# Changing a minibinder against the repressor AllR

The target is the HTH-type transcriptional repressor AllR from Gammaproteobacteria.

Target sequence: MALSSAIERAFTILECFGKNQKPLRLADVVDDLGLPKQTVHRLIKQLEGMDLLERDIQPEKFRLGTRMRTLGIASIVSQNQTAFTRAILEDLKNRFEETVNVGVLDNGEVLYIDRVECHWPLRVQLSPGSKVKVHCTAIGKLLLAHLPEPQFAVTLRNLTLEKYTQNTIVDVVALEAECKKIRAQGYSENIGEDLQGLVALAVPVYGEGGKVIAGIAVHAPEARTSLKTMHFHLGALTDAAARLGAALTAGNS

Starting binder sequence: SSKKVPLARVVDGKNVPIPKEEFEELLKELPPKYREEVIKQYEVIEENPKSGPVHPVMVPFVELP

Computed backbone of the complex, before any changes:
Amino acid sequence: MALSSAIERAFTILECFGKNQKPLRLADVVDDLGLPKQTVHRLIKQLEGMDLLERDIQPEKFRLGTRMRTLGIASIVSQNQTAFTRAILEDLKNRFEETVNVGVLDNGEVLYIDRVECHWPLRVQLSPGSKVKVHCTAIGKLLLAHLPEPQFAVTLRNLTLEKYTQNTIVDVVALEAECKKIRAQGYSENIGEDLQGLVALAVPVYGEGGKVIAGIAVHAPEARTSLKTMHFHLGALTDAAARLGAALTAGNS
Amino acid sequence: SSKKVPLARVVDGKNVPIPKEEFEELLKELPPKYREEVIKQYEVIEENPKSGPVHPVMVPFVELP
Repeated sequence: MALSSAIERAFTILECFGKNQKPLRLADVVDDLGLPKQTVHRLIKQLEGMDLLERDIQPEKFRLGTRMRTLGIASIVSQNQTAFTRAILEDLKNRFEETVNVGVLDNGEVLYIDRVECHWPLRVQLSPGSKVKVHCTAIGKLLLAHLPEPQFAVTLRNLTLEKYTQNTIVDVVALEAECKKIRAQGYSENIGEDLQGLVALAVPVYGEGGKVIAGIAVHAPEARTSLKTMHFHLGALTDAAARLGAALTAGNS
Repeated sequence: SSKKVPLARVVDGKNVPIPKEEFEELLKELPPKYREEVIKQYEVIEENPKSGPVHPVMVPFVELP
């Protein structure tokens, strides 16, 4: 038997939860890792006490906890600053000639984690330190639509659908239908739903296991472009998203 | 150094376009080839004042040389 440290075993347990896309029982972790049951039980209790794991609604099951989610977001933000990921976003900005944003879901809101601005004097900019609403942004609707079904239902139920423009979706049934459309077609559109005169097109960034880990979007003033024009380059947006997803997960291979 | 001029400001919970005097000065400082798109965006703001709570989202602005 090769001896491994408690830290190595604890991280291996966390990785087991990360690769599975559902809550796990103690027995599931034991079967997957082949570690002694008493060892797994002790380490799971320690990880729970550190908020790296938490109990599911089903009390015999566990899932990744809030502290692990926070650390994961910080890691993604840190890795988006590489020369390789910047080159991907710069190529996309040059093709669209419009601003490119990368965003994630964080606690029911969109957090923008990277941005390459277009060179035009007229631009669209987020205020520093803000998060944006999920229901009225292309990235937000995209990320919502790609949540696993249990998370999708809970998130949708808890959203507040504030009206910002006459185009804002303010009905939960309409938003659910929009999300179904997005999931089927593989992209999301925004036509002045958060601010009149803005358009955006977003696609998912896939990580390990085919899980959507981020959204990448092009945002532009309607005065300069249109969704029809932006759609011409949808393939380039999807290709950039695939390259970004590969870059963000390359350290795991 | 460059400066960033928003095309609207929040007044009493509404997005209010900047005053025409400020906008006309902005246009004078802007190279002519960019003026048409900026005028179009300003007109969109004038025609579609926002209602409801004010939250920072995407804000149209112009960067001057």

All structures and shifts in binding described here are computational predictions, not measurements.

## Met58→Glu

Q: Judge the candidate with Met58→Glu in the binder: does binding drop?

A: Yes, predicted binding drops sharply. In the starting design, this loop methionine rests against the target's Tyr112, Val124 and Leu126. With glutamate, the binder cannot be placed reliably, perhaps because a charge suits that greasy patch poorly.

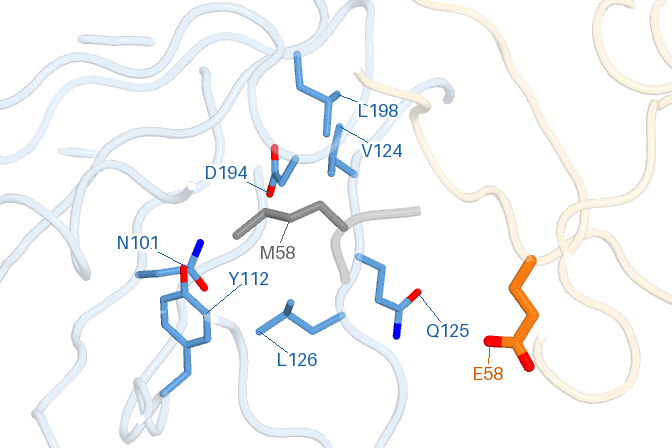
Met58→Glu laid onto the earlier pose near target Tyr112, Val124 and Leu126, with the old side chain gray, the new one orange and target residues blue. The close-ups each come from a single predicted structure, whose polar contacts are dashed; the description keeps to bonds found in a majority of the models.

## Val59→Trp

Q: I'm worried Val59→Trp might wreck binding. Should I be?

A: Yes, binding is predicted to worsen greatly. The loop valine makes a backbone hydrogen bond with target Gln125, while the tryptophan candidate finds no convincing position. The bulky ring may keep the two backbones apart.

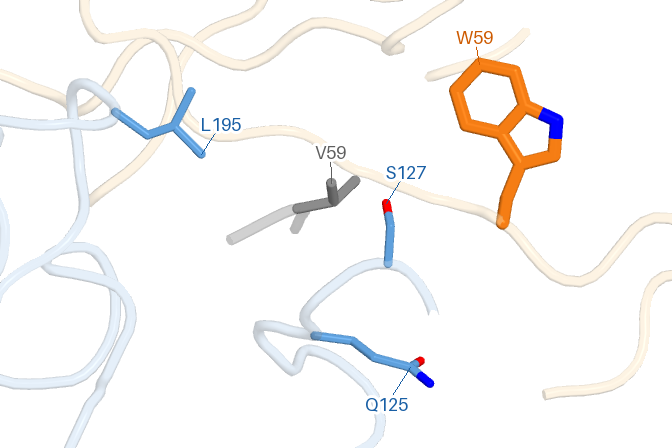
Val59→Trp laid onto the earlier pose, with target Gln125, Ser127 and Leu195.

## Pro56→Val and Phe61→Gln

Q: How do Pro56→Val and Phe61→Gln affect recognition of the target?

A: Predicted recognition suffers. Binder Phe61, on a strand, bonds to the backbone of target Arg123 and lies against Arg123, Val124 and Gln125. Glutamine keeps no lasting contact. The binder sits differently, and its loop position 56, previously unengaged, takes over the bond to Arg123 and also meets Gln125. Losing the aromatic ring is a plausible cause, though neither change is tested alone.

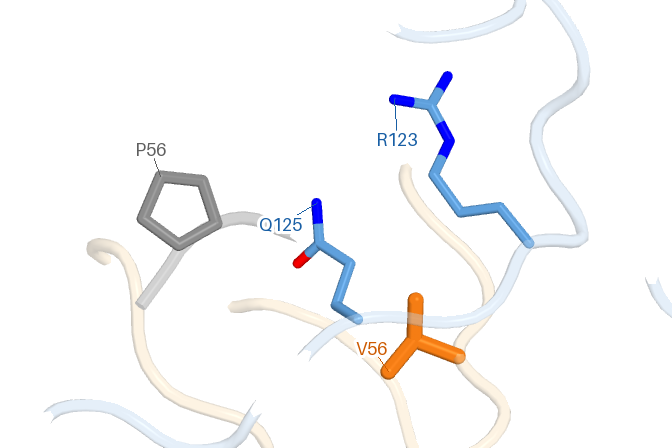
Pro56→Val near target Arg123 and Gln125, with the old binder laid onto the new pose.

## Leu30→Met and Val59→Trp

Q: Give a verdict on Leu30→Met with Val59→Trp: tighter, looser or the same?

A: Much looser, by prediction. The binder's loop residue Leu30 originally touches target Pro121, but this candidate has no trustworthy pose to compare. Val59→Trp does similar harm alone, so the result says little about methionine.

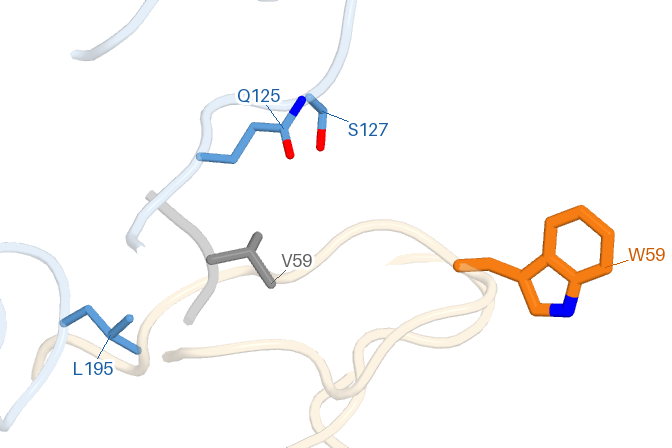
Val59→Trp in this candidate, laid onto the earlier pose beside target Gln125, Ser127 and Leu195.

## Lys4→Glu and Met58→Gln

Q: Does binding drop with Lys4→Glu and Met58→Gln?

A: Yes, computed binding falls steeply. Lys4, on the binder's first strand, sits near target Arg123, so reversing its charge looks attractive on paper. Glutamine at 58, meanwhile, brings a polar group to a hydrophobic patch. No dependable pose emerges, and the contacts cannot say which change is responsible.

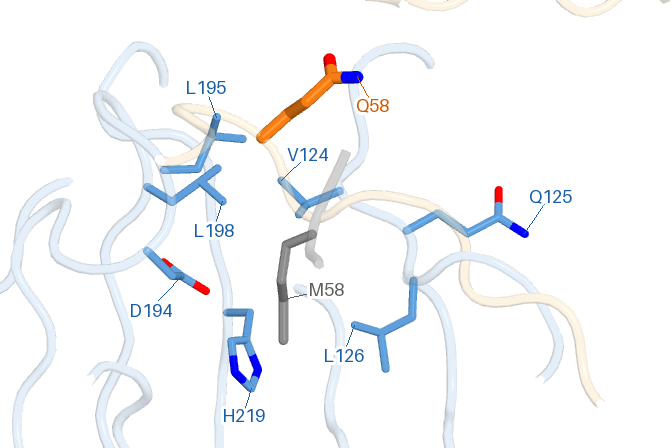
Met58→Gln laid onto the earlier pose, with target Val124, Leu126, Asp194 and Leu195.

## Met58→Gln and Val59→Ile

Q: Should I worry about pairing Met58→Gln with Val59→Ile?

A: No, the pair seems to leave predicted binding alone. Glutamine trades methionine's packing for glancing contacts around target Val124, Asp194 and Leu195, and isoleucine only brushes target Gln125, where valine has a backbone bond. These thinner contacts do not explain the even result, but methionine is evidently not essential. The starting design remains the best so far.

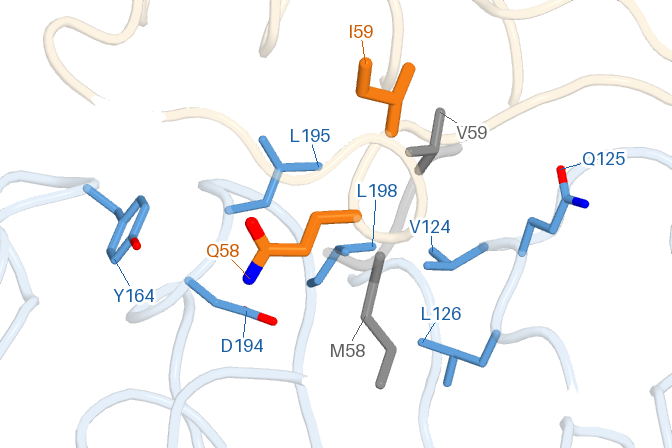
Met58→Gln and Val59→Ile among target Val124, Gln125, Asp194 and Leu195.

## Val57→Glu and Val59→Ile

Q: Could you help me understand what Val57→Glu and Val59→Ile do to recognition?

A: Modelled recognition improves greatly. The binder's loop residue Val57 only grazes target Gln125, Leu126 and Val132, whereas glutamate hydrogen-bonds to target Ser130 and the backbone of Ser127. Binder position 59 gives up its bond to target Gln125 and lies loosely near Arg123 and Leu195. Elsewhere, binder Pro60 gains target Val124, and binder His55 leaves target Tyr164.

A carboxylate is a good partner for hydroxyl and backbone amide groups, which may explain the gain, although the glutamate is not tested alone. Both changes are carried forward.

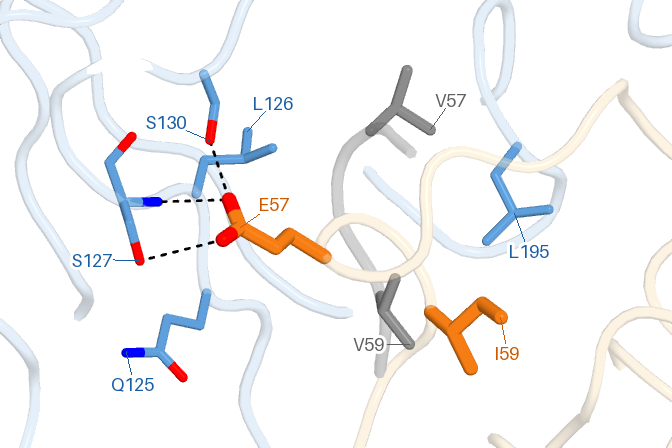
Val57→Glu and Val59→Ile near target Gln125, Ser127 and Ser130, with the old binder laid onto the new pose.

## Asn15→Asp

Q: Is binding tighter, looser or the same with Asn15→Asp?

A: About the same as the best design so far, in the prediction. Both residues at this strand position merely skim target Leu195. Binder Val54 picks up target Lys133, Cys136 and Tyr164 without evident benefit, and the change is not kept.

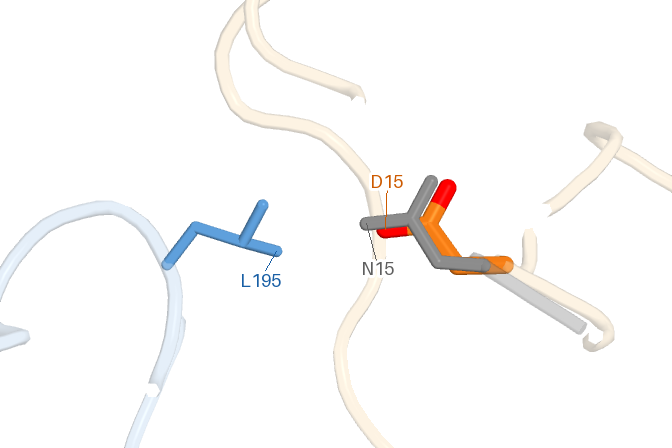
Asn15→Asp beside target Leu195.

## Lys4→Ala and Leu7→Phe

Q: Judge Lys4→Ala with Leu7→Phe: does binding drop?

A: Yes, it is predicted to drop a long way. Alanine removes the like charge near target Arg123, and phenylalanine firms up a faint loop contact with target Leu122. Both sound helpful, but other contacts shift. Binder Val38 loses target Leu122, binder Met58 trades target Val132 for Val124, and binder Pro60 loses that same Val124. The larger ring may displace its neighbours, or the lysine may matter more than it appears.

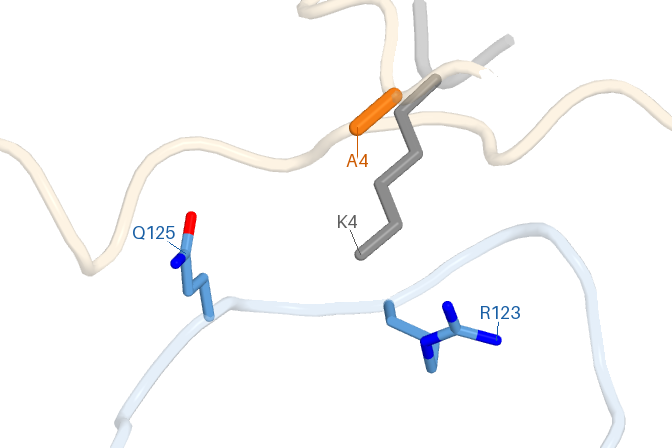
Lys4→Ala with target Arg123 and Gln125.

## Lys4→Ala and Phe61→Ala

Q: I'm worried about Lys4→Ala with Phe61→Ala. Should I be?

A: Yes, binding is expected to worsen. Binder Ala4 scarcely reaches target Gln125. Binder Ala61 keeps the backbone bond and still meets Gln125, but lacks the ring's packing against target Arg123 and Val124. Its neighbours Pro60 and Val62 lose target Val124 and Leu122, respectively. Strand pairing seems to need side-chain support, though the lysine change may share the blame.

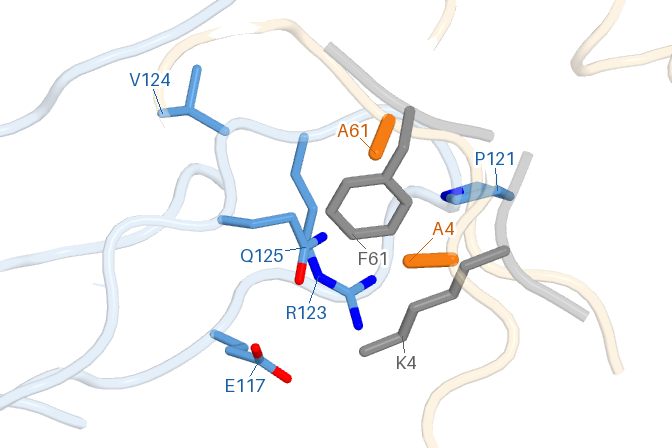
Phe61→Ala and Lys4→Ala with target Arg123, Val124 and Gln125.

## Pro53→Ile and Glu63→Trp

Q: What happens to recognition with Pro53→Ile and Glu63→Trp?

A: Predicted recognition suffers badly. The binder's loop residue Pro53 has only slight contact with target Glu162 and Tyr164. Its strand residue Glu63 bonds to the backbone of target Pro121 and forms a salt bridge with Arg123. The candidate cannot be positioned with confidence, and removing that charge pair is the likelier, though unproven, cause.

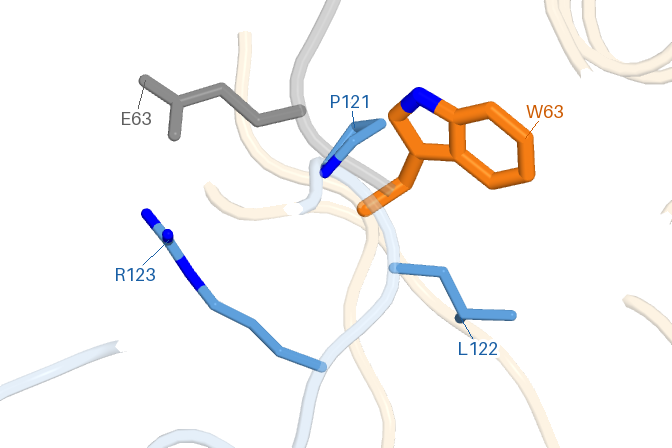
Glu63→Trp with target Pro121, Leu122 and Arg123.

## Tyr34→Val and Lys40→Ile

Q: Your verdict on Tyr34→Val with Lys40→Ile: tighter, looser or the same?

A: Much the same, as modelled. Both sit on the binder's second helix. Valine keeps target Pro121 but gives up Trp120, and isoleucine meets target Ala223 as lysine does. Binder Leu30 loses target Pro121, while binder Glu37 settles against target Leu122, Ala223 and Arg224, possibly compensating. Neither change is kept.

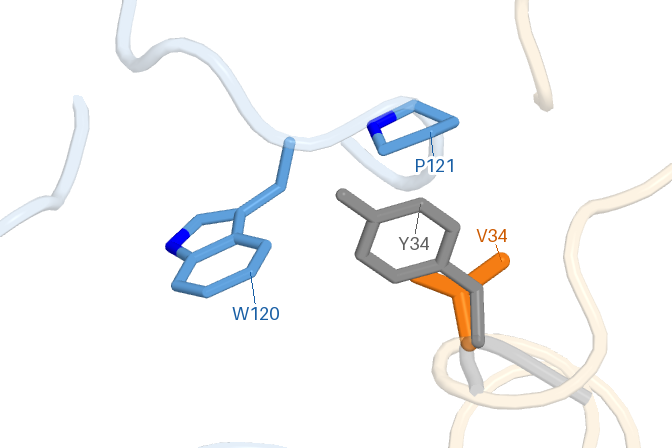
Tyr34→Val with target Trp120 and Pro121.

## Asn15→Ile

Q: Does binding drop with Asn15→Ile?

A: No, predicted binding climbs. Isoleucine nestles against target Leu195, which asparagine and aspartate hardly reach, and a hydrophobic side chain probably suits that leucine better. Binder Val54 also gains target Val132, Lys133 and Cys136. The change joins Glu57 and Ile59 in the best design so far.

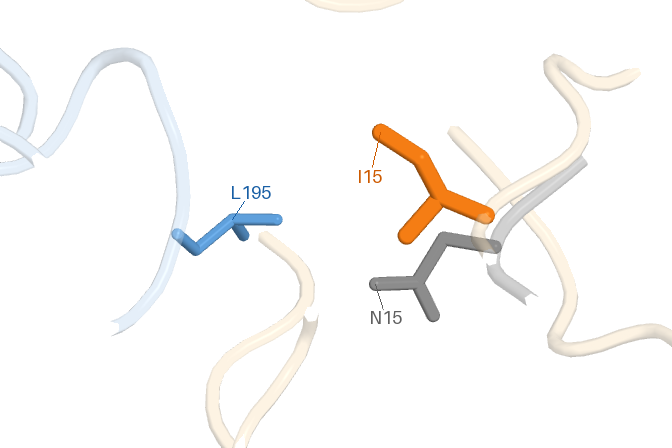
Asn15→Ile beside target Leu195.

## Tyr34→Val and Glu37→Tyr

Q: Is there reason to worry about Tyr34→Val with Glu37→Tyr?

A: Yes, binding is predicted to worsen. Valine again loses target Trp120. The new tyrosine, on the same helix, lies against target Trp120, Ala223 and Arg224 but cannot make glutamate's salt bridge to Arg224. Hydrogen bonds from binder Lys4 to target Gln125 and from binder Val54 to target Asp194 also disappear. Since Tyr34→Val is tolerated in its earlier pairing, suspicion falls on the missing salt bridge.

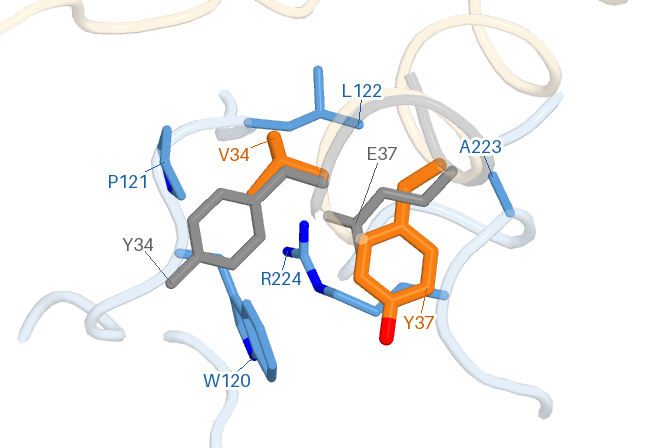
Glu37→Tyr and Tyr34→Val with target Trp120, Pro121, Ala223 and Arg224.

## Gln41→Met and Gly52→Lys

Q: How well does the binder recognise the target with Gln41→Met and Gly52→Lys?

A: Computed recognition improves. In the binder's loop, lysine keeps glycine's backbone bond to target Tyr164, leans on that residue and Glu162, and forms a salt bridge with Glu162. On the helix, methionine retains target Leu122 but gives up glutamine's packing against Pro221 and Ala223 and its bonds to the Gly197 and Ala223 backbones. Among other shifts, binder Ile15 loses its packing against target Leu195.

The new charge pair may outweigh these losses, but neither change can take sole credit. Both are carried forward.

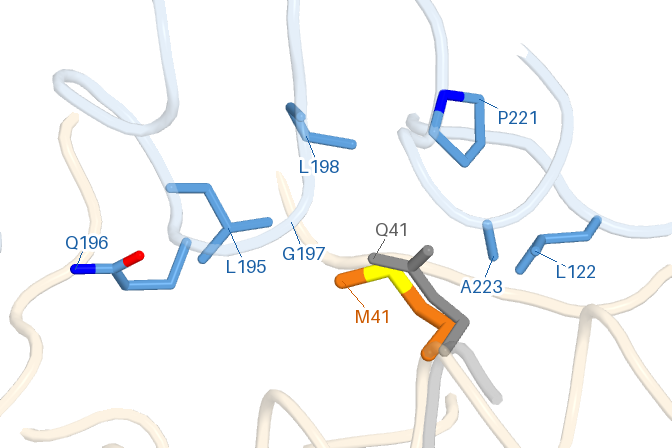
Gln41→Met with target Leu122, Gly197, Pro221 and Ala223.

## Met58→Gln and Phe61→Glu

Q: Tighter, looser or the same with Met58→Gln and Phe61→Glu?

A: Far looser, according to the prediction. Glutamine exchanges methionine's packing against target Val124 and Asp194 for a hydrogen bond to Asp194. Glutamate holds the backbone bond to target Arg123 but loses all of the ring's packing. Met58→Gln is tolerated alongside Val59→Ile, whereas every candidate lacking Phe61 ranks lower, which points toward the ring.

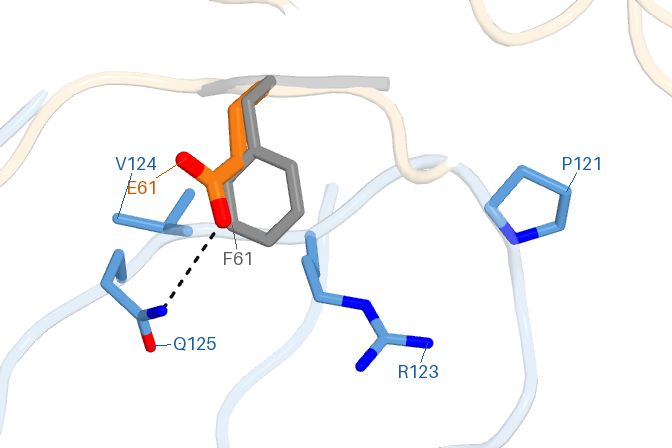
Phe61→Glu with target Arg123, Val124 and Gln125.

## The best design overall

The top-ranked design carries Asn15→Ile, Gln41→Met, Gly52→Lys, Val57→Glu and Val59→Ile. It is predicted to bind far better than the start, and its interface is modelled with confidence.

Final binder sequence: SSKKVPLARVVDGKIVPIPKEEFEELLKELPPKYREEVIKMYEVIEENPKSKPVHPEMIPFVELP

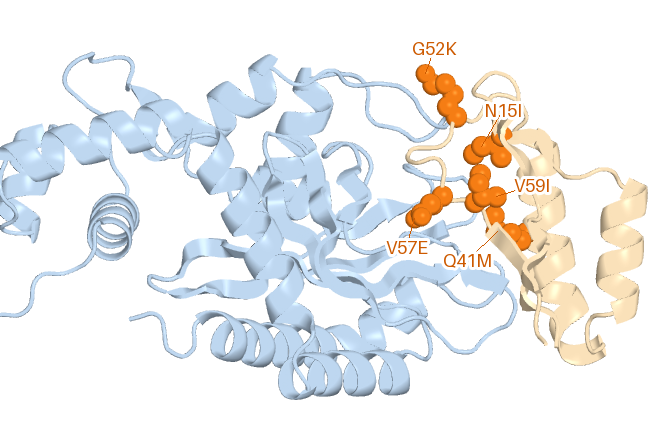
The final complex, with the target pale blue, the binder pale orange and side chains that differ from the start as orange spheres.

## What AllR wants from a binder

The predictions favor a binder strand whose backbone pairs with target Pro121 and Arg123. On that strand, they favor an aromatic Phe61 covering target Arg123 to Gln125 and an acidic Glu63 facing Arg123. Nearby, binder Met41, Met58 and Pro60 supply hydrophobic contact with the target's Leu122, Val124 and Leu195. Isoleucine is preferred at binder position 15, although its packing does not persist in the final model.

Around this core, the predictions favor charged side chains with matching partners: binder Glu37 for target Arg224, binder Lys52 for target Glu162, and binder Glu57 for hydrogen bonds around target Ser127. These preferences, like those at 41, 61 and 63, are inferred from paired changes.

They argue against glutamate at binder position 58, tryptophan at 59, and small or polar replacements for Phe61. They also give no support to removing binder Lys4 merely because it sits near a like charge, since every pair that does so ranks lower.